Student: The target is an HTH arsR-type domain-containing protein from unclassified Actinomycetota, possibly just one domain of it: MAGPDFARIPDIIAMLNNGTRRHVCEYLAMQPLTMQQLSQYVSVKQPTFSYHMGALFDSELVTWRFGDDLLYLNPTHVALLQRYACEVLADHNRATKSLLETPPLGPLGL

The starting antibody Fv is: VH: DVQLQESGPSLVKPSQTLSLTCSVTGDSFDGNDWSWIRKFPGNRLEYMGYVDYEGKTNYNPSLKSRISITRDTSKNQYYLDLNSVTTEDTATYYCANVDQGYWGQGTLVTVSA VL: DIVLTQSPATLSVTPGNSVSLSCRASQSIDWNLHWYQQKSHESPRLLIKYAEFRASGIPSRFSGSGSGTDFTLSINSVETEDFGMYFCQQSKNGRGTFGGGTKLEIK

The predicted pose of the binder on its target:
Amino acid sequence: MAGPDFARIPDIIAMLNNGTRRHVCEYLAMQPLTMQQLSQYVSVKQPTFSYHMGALFDSELVTWRFGDDLLYLNPTHVALLQRYACEVLADHNRATKSLLETPPLGPLGL
Amino acid sequence: DVQLQESGPSLVKPSQTLSLTCSVTGDSFDGNDWSWIRKFPGNRLEYMGYVDYEGKTNYNPSLKSRISITRDTSKNQYYLDLNSVTTEDTATYYCANVDQGYWGQGTLVTVSA
Amino acid sequence: DIVLTQSPATLSVTPGNSVSLSCRASQSIDWNLHWYQQKSHESPRLLIKYAEFRASGIPSRFSGSGSGTDFTLSINSVETEDFGMYFCQQSKNGRGTFGGGTKLEIK
Repeated sequence: MAGPDFARIPDIIAMLNNGTRRHVCEYLAMQPLTMQQLSQYVSVKQPTFSYHMGALFDSELVTWRFGDDLLYLNPTHVALLQRYACEVLADHNRATKSLLETPPLGPLGL
Repeated sequence: DVQLQESGPSLVKPSQTLSLTCSVTGDSFDGNDWSWIRKFPGNRLEYMGYVDYEGKTNYNPSLKSRISITRDTSKNQYYLDLNSVTTEDTATYYCANVDQGYWGQGTLVTVSA
Repeated sequence: DIVLTQSPATLSVTPGNSVSLSCRASQSIDWNLHWYQQKSHESPRLLIKYAEFRASGIPSRFSGSGSGTDFTLSINSVETEDFGMYFCQQSKNGRGTFGGGTKLEIK
């Protein structure tokens, strides 16, 4: 069911519409990382890094666990984006198949 | 909206196993990590460990020989088993979802003869 | 073992005034420090994560600062609902050590 959960897609896209936030997410997709490691890998000045990390925490794209020093990508939000893209493509494919199966108007042989 | 509720015995005898249940209602059970924390008399808090959405655990090393945290996704429940308790294990026990900041109300467990 | 030392143990304040609570780690924990509030007969509540990031729904009068070994929780213009216990916690390792707490009470 194309669904109620897709209402969050604009917010997820807005978070990923920034290069720094995308780089953070891409690094965390490879493995969980410490705040120190992310700060070093993303290679932006500290105030900029802190600003974007705050936004990622608020959007819940980045999460943390008790008792380790690691940050994690939240797979639920990424999975929602994947599902949205897949459902748009599936709708397109059904509509395209339907158009191809519609008979032409009259016997044109075109 | 996640709600957590601890349940189990309020009194346990020394050398027995303390067993508690955390029941989770509201938001999705899957995809979350669930922790146990305890508060001793005198306001000292101790992190005990968690179980993740794949069933992998991470325990405080001070407890790892005695502690077991498990889950039953079909019941939306997490469990704490603490073996070989002593009176020093008397505390209020909390279950919590760390990344959303939700905590149960806590349940006092007294260990006494 | 990482030890977190909170000071002062008790802090008396008149509502409307501002306060700072200290948490000092025995070794560097980078930014892996979190602040909790626990009011009487309530469960702990996450205030600040990773030294400086307010948790969802936390009023802006709460702020955190510091890294490495020295950390501060600041409460600007204390309100009557703010009285209670405050704990810091490290997430650098699996012990998840808590500090001993600071009691914030009315003067």

Tutor: All structures and binding changes here are computed predictions, not laboratory measurements.

Student: Number each chain sequentially, with H: for heavy, L: for light and no prefix for the target. Does H:D99S confer improved recognition of the target?

Tutor: Yes, predicted recognition improves greatly. In CDR-H3, H:Asp99 rests against Thr63, whereas serine packs on Trp64 and hydrogen-bonds to its backbone. A small, neutral hydroxyl probably fits there better than a carboxylate. H:Tyr50 also gains a hydrogen bond to Asp68, though H:Asp33 loses its salt bridge with Arg65. This becomes the running best.

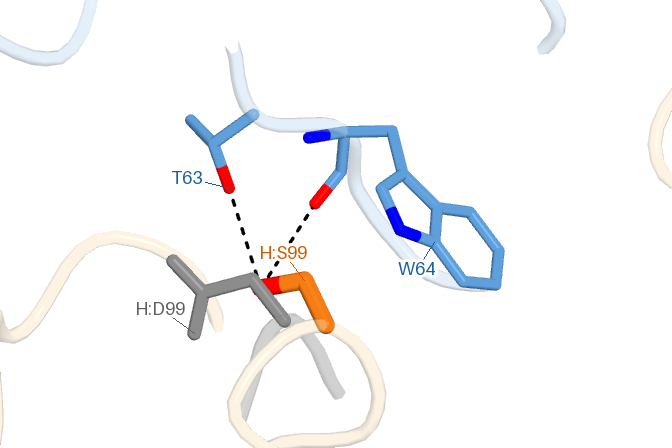
H:D99S beside Thr63 and Trp64, with the old side chain gray, the new one orange and target residues blue. The close-ups each come from a single predicted structure, whose polar contacts are dashed; some don't hold up in repeat predictions, and the text doesn't count them.

Student: How does H:G31N look for binding?

Tutor: Poor; predicted binding deteriorates sharply. H:Gly31 in CDR-H1 has no stable contact. Asparagine hydrogen-bonds to Asn74 and touches Pro75, but H:Tyr53 loses its own contact with Pro75. The new side chain may displace the tyrosine, or the loop may need glycine's flexibility.

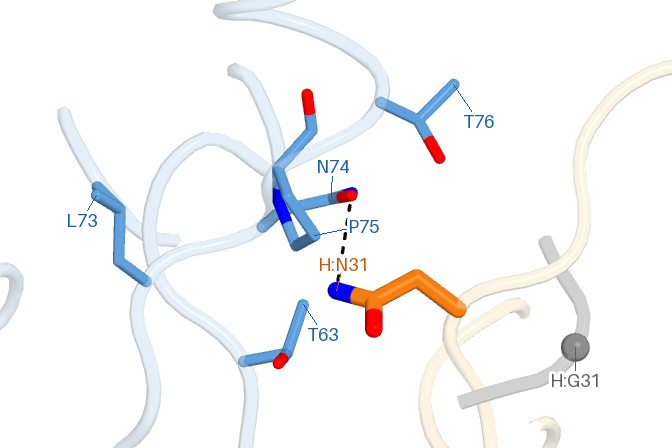
H:G31N with Asn74, Pro75 and nearby target residues.

Student: Predict the outcome of L:D30T on complex formation.

Tutor: Complex formation is predicted to be strongly disfavoured. L:Asp30 in CDR-L1 packs against Gln36 and hydrogen-bonds to it, and threonine keeps neither interaction. Three heavy-chain contacts also go: H:Ile37 with Phe66, H:Tyr47 with Gly67 and H:Tyr50 with Asp68. The aspartate may help position the whole Fv.

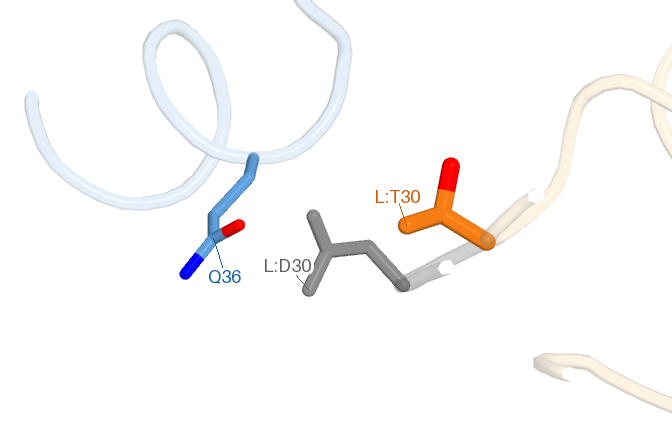
L:D30T with Gln36.

Student: Is L:K49R a favourable change for binding?

Tutor: No, it is predicted to be very unfavourable. Framework residue L:Lys49 lies against Phe57 and Trp64. Arginine keeps both contacts and adds a salt bridge with Asp58, but the same three heavy-chain contacts disappear, and L:Asp30 comes close to the similarly charged Asp69. The bulkier group may shift the fit at a cost the salt bridge cannot repay.

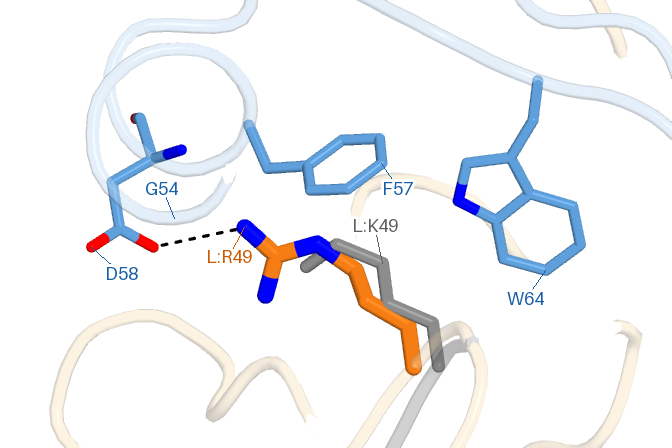
L:K49R with Phe57, Asp58 and Trp64.

Student: Does the binder bind the target better with L:L46H?

Tutor: No, the prediction is much worse. Both leucine and histidine touch Trp64 from this framework position, but histidine is more polar and probably suits the space beside the indole less well. L:Ser56 gains a hydrogen bond to Asp58, while those three heavy-chain contacts vanish again and L:Asp30 approaches Asp69.

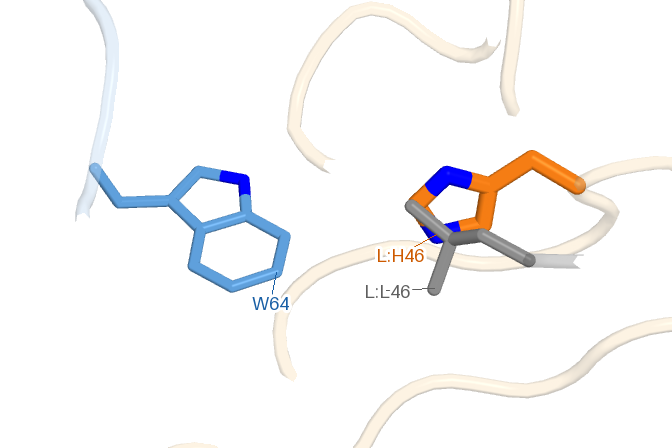
L:L46H with Trp64.

Student: Does H:N58V confer improved recognition?

Tutor: No, predicted recognition worsens considerably. H:Asn58 in CDR-H2 only grazes Gly67 and Asp68, and valine just brushes Gly67. However, H:Tyr47 leaves Gly67, H:Tyr50 loses its bond to Asp68, and L:Phe98 leaves Phe66. The polar asparagine may support its neighbours, since its own contacts hardly explain such a drop.

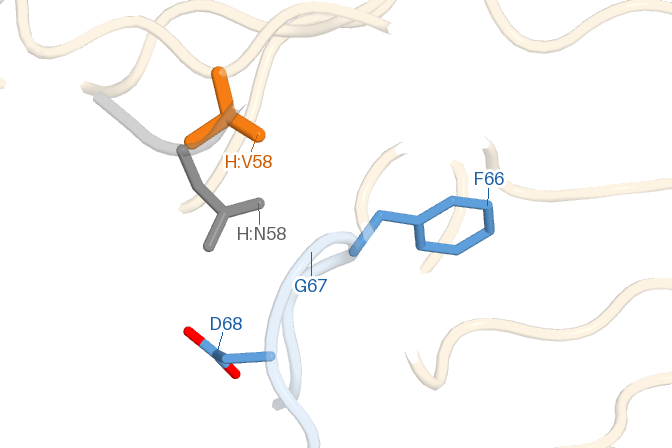
H:N58V with Phe66, Gly67 and Asp68.

Student: How does H:N32G look for binding?

Tutor: Unremarkable, with predicted binding about unchanged. H:Asn32 in CDR-H1 hydrogen-bonds through its backbone to Arg65, while glycine makes no lasting contact. L:Tyr50 also loses touch with Phe57. Neither interaction seems essential, and the running best still carries only H:D99S.

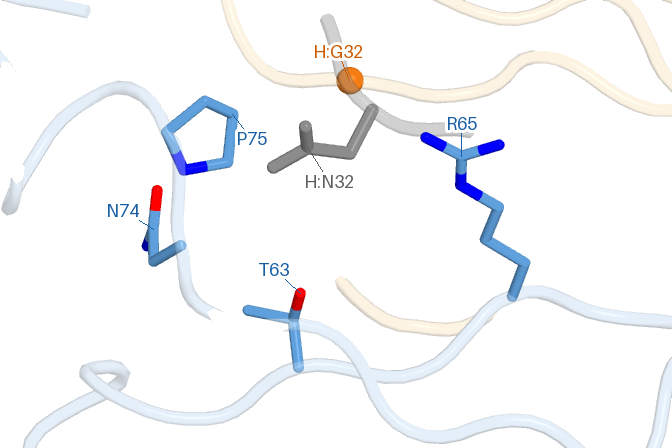
H:N32G with Arg65 and nearby target residues.

Student: What is the predicted effect of H:S99I on complex formation?

Tutor: It is expected to be strongly disfavoured. Isoleucine still packs on Trp64 but has no hydroxyl to bond with its backbone. H:Asp33 regains its salt bridge with Arg65, yet the heavy-chain contacts of H:Ile37, H:Tyr47 and H:Tyr50 with Phe66, Gly67 and Asp68 go. Serine beats both aspartate and isoleucine, suggesting that this position needs a small, uncharged hydrogen-bond donor.

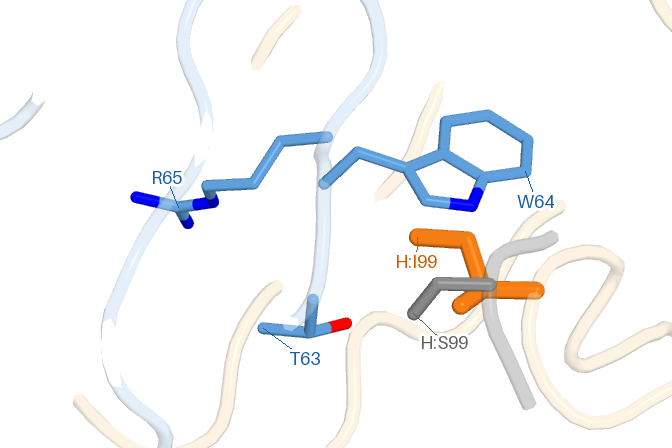
H:S99I with Thr63, Trp64 and Arg65.

Student: Is L:D30S a favourable change?

Tutor: No, the prediction is very unfavourable. Serine makes only glancing contact with Gln36 and loses aspartate's hydrogen bond. The same heavy-chain trio drops away, despite a new bond between H:Ser28 and Arg8. Neither serine nor threonine replaces aspartate, so the carboxylate's reach or charge probably matters.

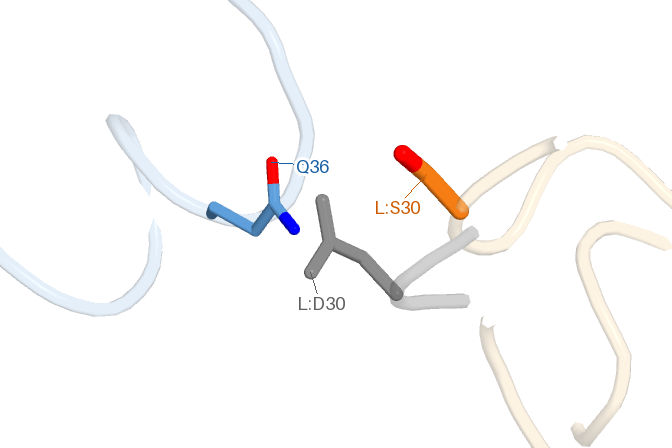
L:D30S with Gln36.

Student: Does the binder bind better with L:G94L?

Tutor: No, it is predicted to bind far worse. L:Gly94 in CDR-L3 forms a backbone-to-backbone hydrogen bond with Gly67. Leucine trades that for packing on Phe66 and Gly67, while H:Ile37 leaves Phe66, H:Tyr47 leaves Gly67 and H:Tyr50 leaves Arg65. Its bulk probably keeps the two backbones apart.

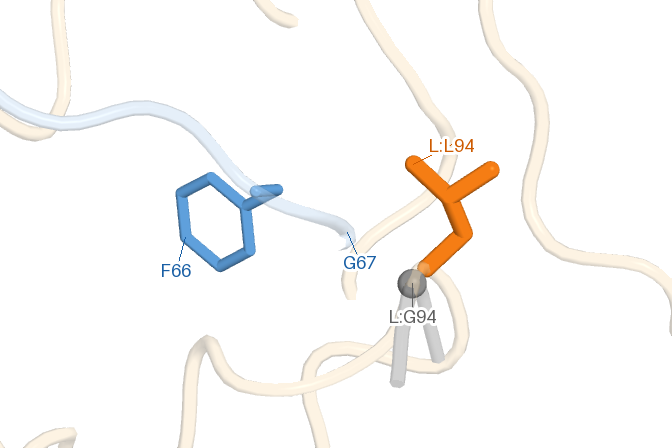
L:G94L with Phe66 and Gly67, the old binder superimposed on the new pose.

Student: Does H:V98K confer improved recognition?

Tutor: No, predicted recognition falls steeply. H:Val98 in CDR-H3 touches both Trp64 and Phe66. Lysine keeps only Phe66, and L:Phe98 loses its contact with that ring. A charged, flexible chain is probably a poor substitute for a compact hydrophobic one among these aromatics.

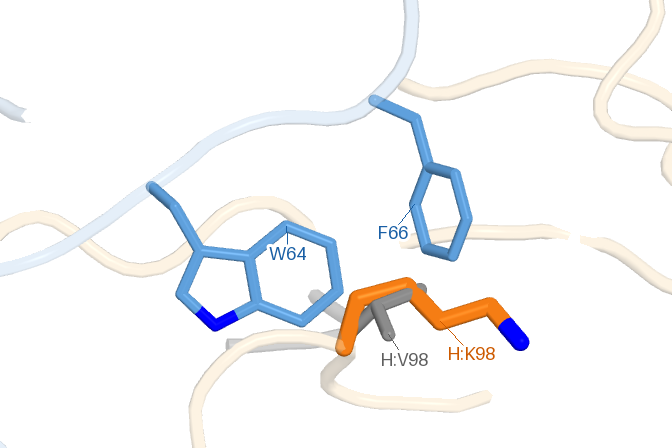
H:V98K with Trp64 and Phe66.

Student: How does H:S35P look for binding?

Tutor: Unremarkable; modelled binding stays about the same. Serine and proline both pack on Phe66 from CDR-H1, so the hydroxyl seems dispensable. The salt bridge from H:Asp33 to Arg65 returns, perhaps offsetting the packing lost by H:Ser99 on Trp64 and by L:Gln89 and L:Phe98 on Phe66. The change is not kept.

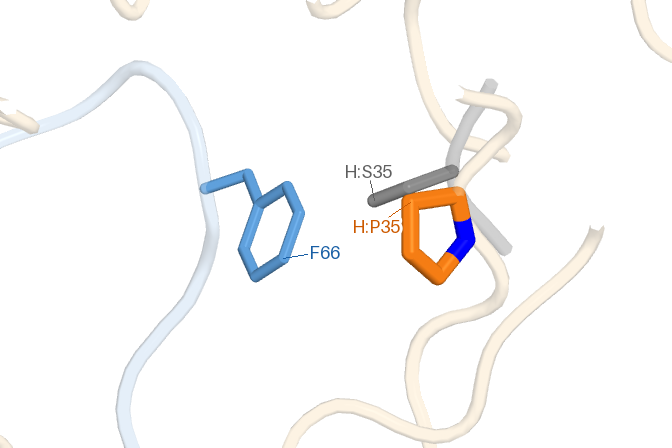
H:S35P with Phe66.

Student: Predict the outcome of L:G96T on complex formation.

Tutor: Complex formation is predicted to be favoured. L:Gly96 in CDR-L3 makes no consistent contact, whereas threonine packs on Phe66, plausibly filling a gap beside the ring. L:Asn32 gains a hydrogen bond to the Asp68 backbone, L:Ser91 packs on Asp68, and the L:Asn93 backbone bonds to Asp69. This change joins H:D99S in the running best.

H:Tyr47 does leave Gly67, and H:Tyr50 leaves Arg65 and Asp68. Those contacts therefore seem replaceable when the light chain takes more of the loop.

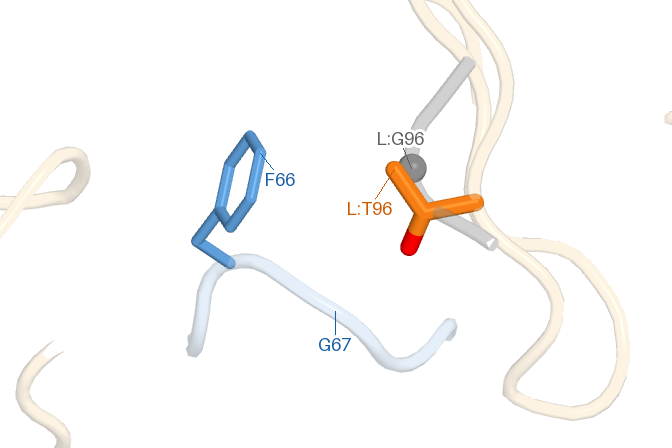
L:G96T with Phe66 and Gly67.

Student: Is H:E54L a favourable change?

Tutor: It is predicted to be neutral. Neither glutamate nor leucine holds a contact with the target from this CDR-H2 position, which probably explains why swapping charge for hydrophobicity matters little. The glutamate stays.

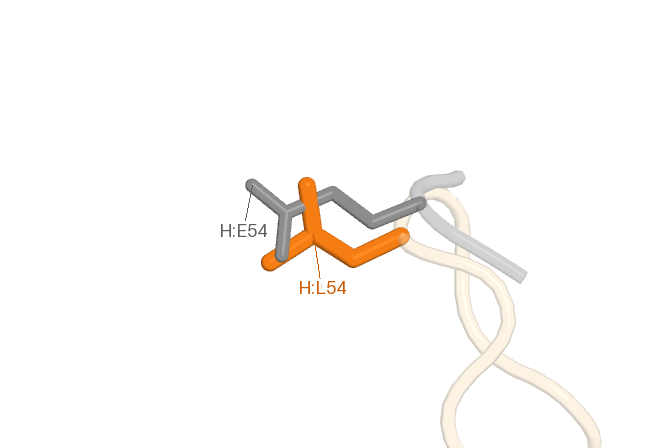
H:E54L, with no target residue near enough to be drawn.

Student: Does the binder bind better with L:N93G?

Tutor: No, the prediction is about the same. L:Asn93 in CDR-L3 bonds to Asp69 through its backbone, and glycine does likewise, so the side chain appears to add little. The running best stands.

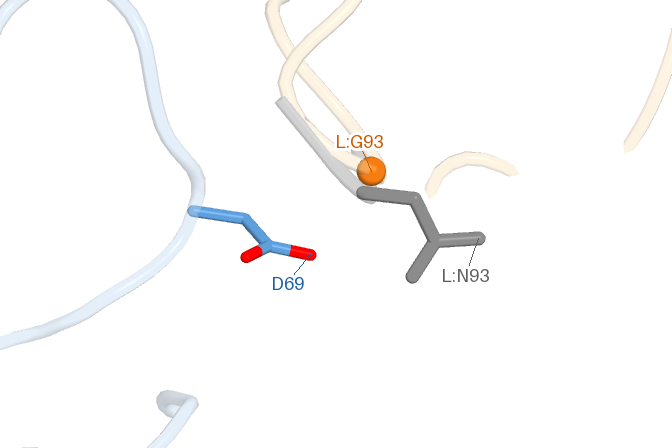
L:N93G with Asp69.

Student: Which design is best overall?

Tutor: The one with H:D99S and L:G96T. It has a confidently modelled interface and is predicted to bind far better than the start: VH: DVQLQESGPSLVKPSQTLSLTCSVTGDSFDGNDWSWIRKFPGNRLEYMGYVDYEGKTNYNPSLKSRISITRDTSKNQYYLDLNSVTTEDTATYYCANVSQGYWGQGTLVTVSA VL: DIVLTQSPATLSVTPGNSVSLSCRASQSIDWNLHWYQQKSHESPRLLIKYAEFRASGIPSRFSGSGSGTDFTLSINSVETEDFGMYFCQQSKNGRTTFGGGTKLEIK

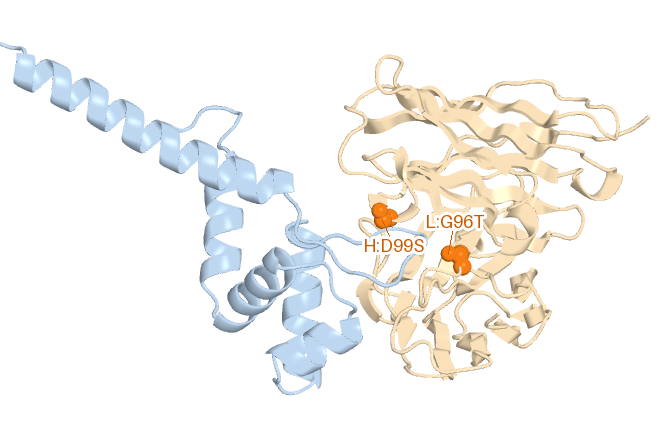
The final complex, with the target pale blue, the binder pale orange and side chains that differ from the start as orange spheres.

Student: What does this target want from a binder?

Tutor: The predictions favour a close fit around the loop from Trp64 to Asp69. At Trp64, they favour a small hydroxyl at H:99 to bond with the backbone, with L:His34, L:Leu46, L:Lys49 and L:Tyr50 packing around it. Phe66 suits mostly hydrophobic and aromatic neighbours, including H:Ile37, H:Tyr47, H:Val98 and L:Phe98, plus a modest side chain such as threonine at L:96.

Around that core, H:Asp52 pairs with Arg65, L:Trp31 covers Met35 and Gln36, and L:Phe53 lies along the helix from Ser50 to Phe57, though no variant tests these positions. The predictions also favour keeping aspartate at L:30, asparagine at H:58 and glycine at H:31 and L:94, while H:32, H:35, H:54 and L:93 each tolerate the substitution tried.

They disfavour charge at H:98, aspartate or isoleucine at H:99, histidine at L:46 and arginine at L:49. An added salt bridge or hydrophobic contact is worth little in these models if it disturbs the fit around Trp64 and Phe66.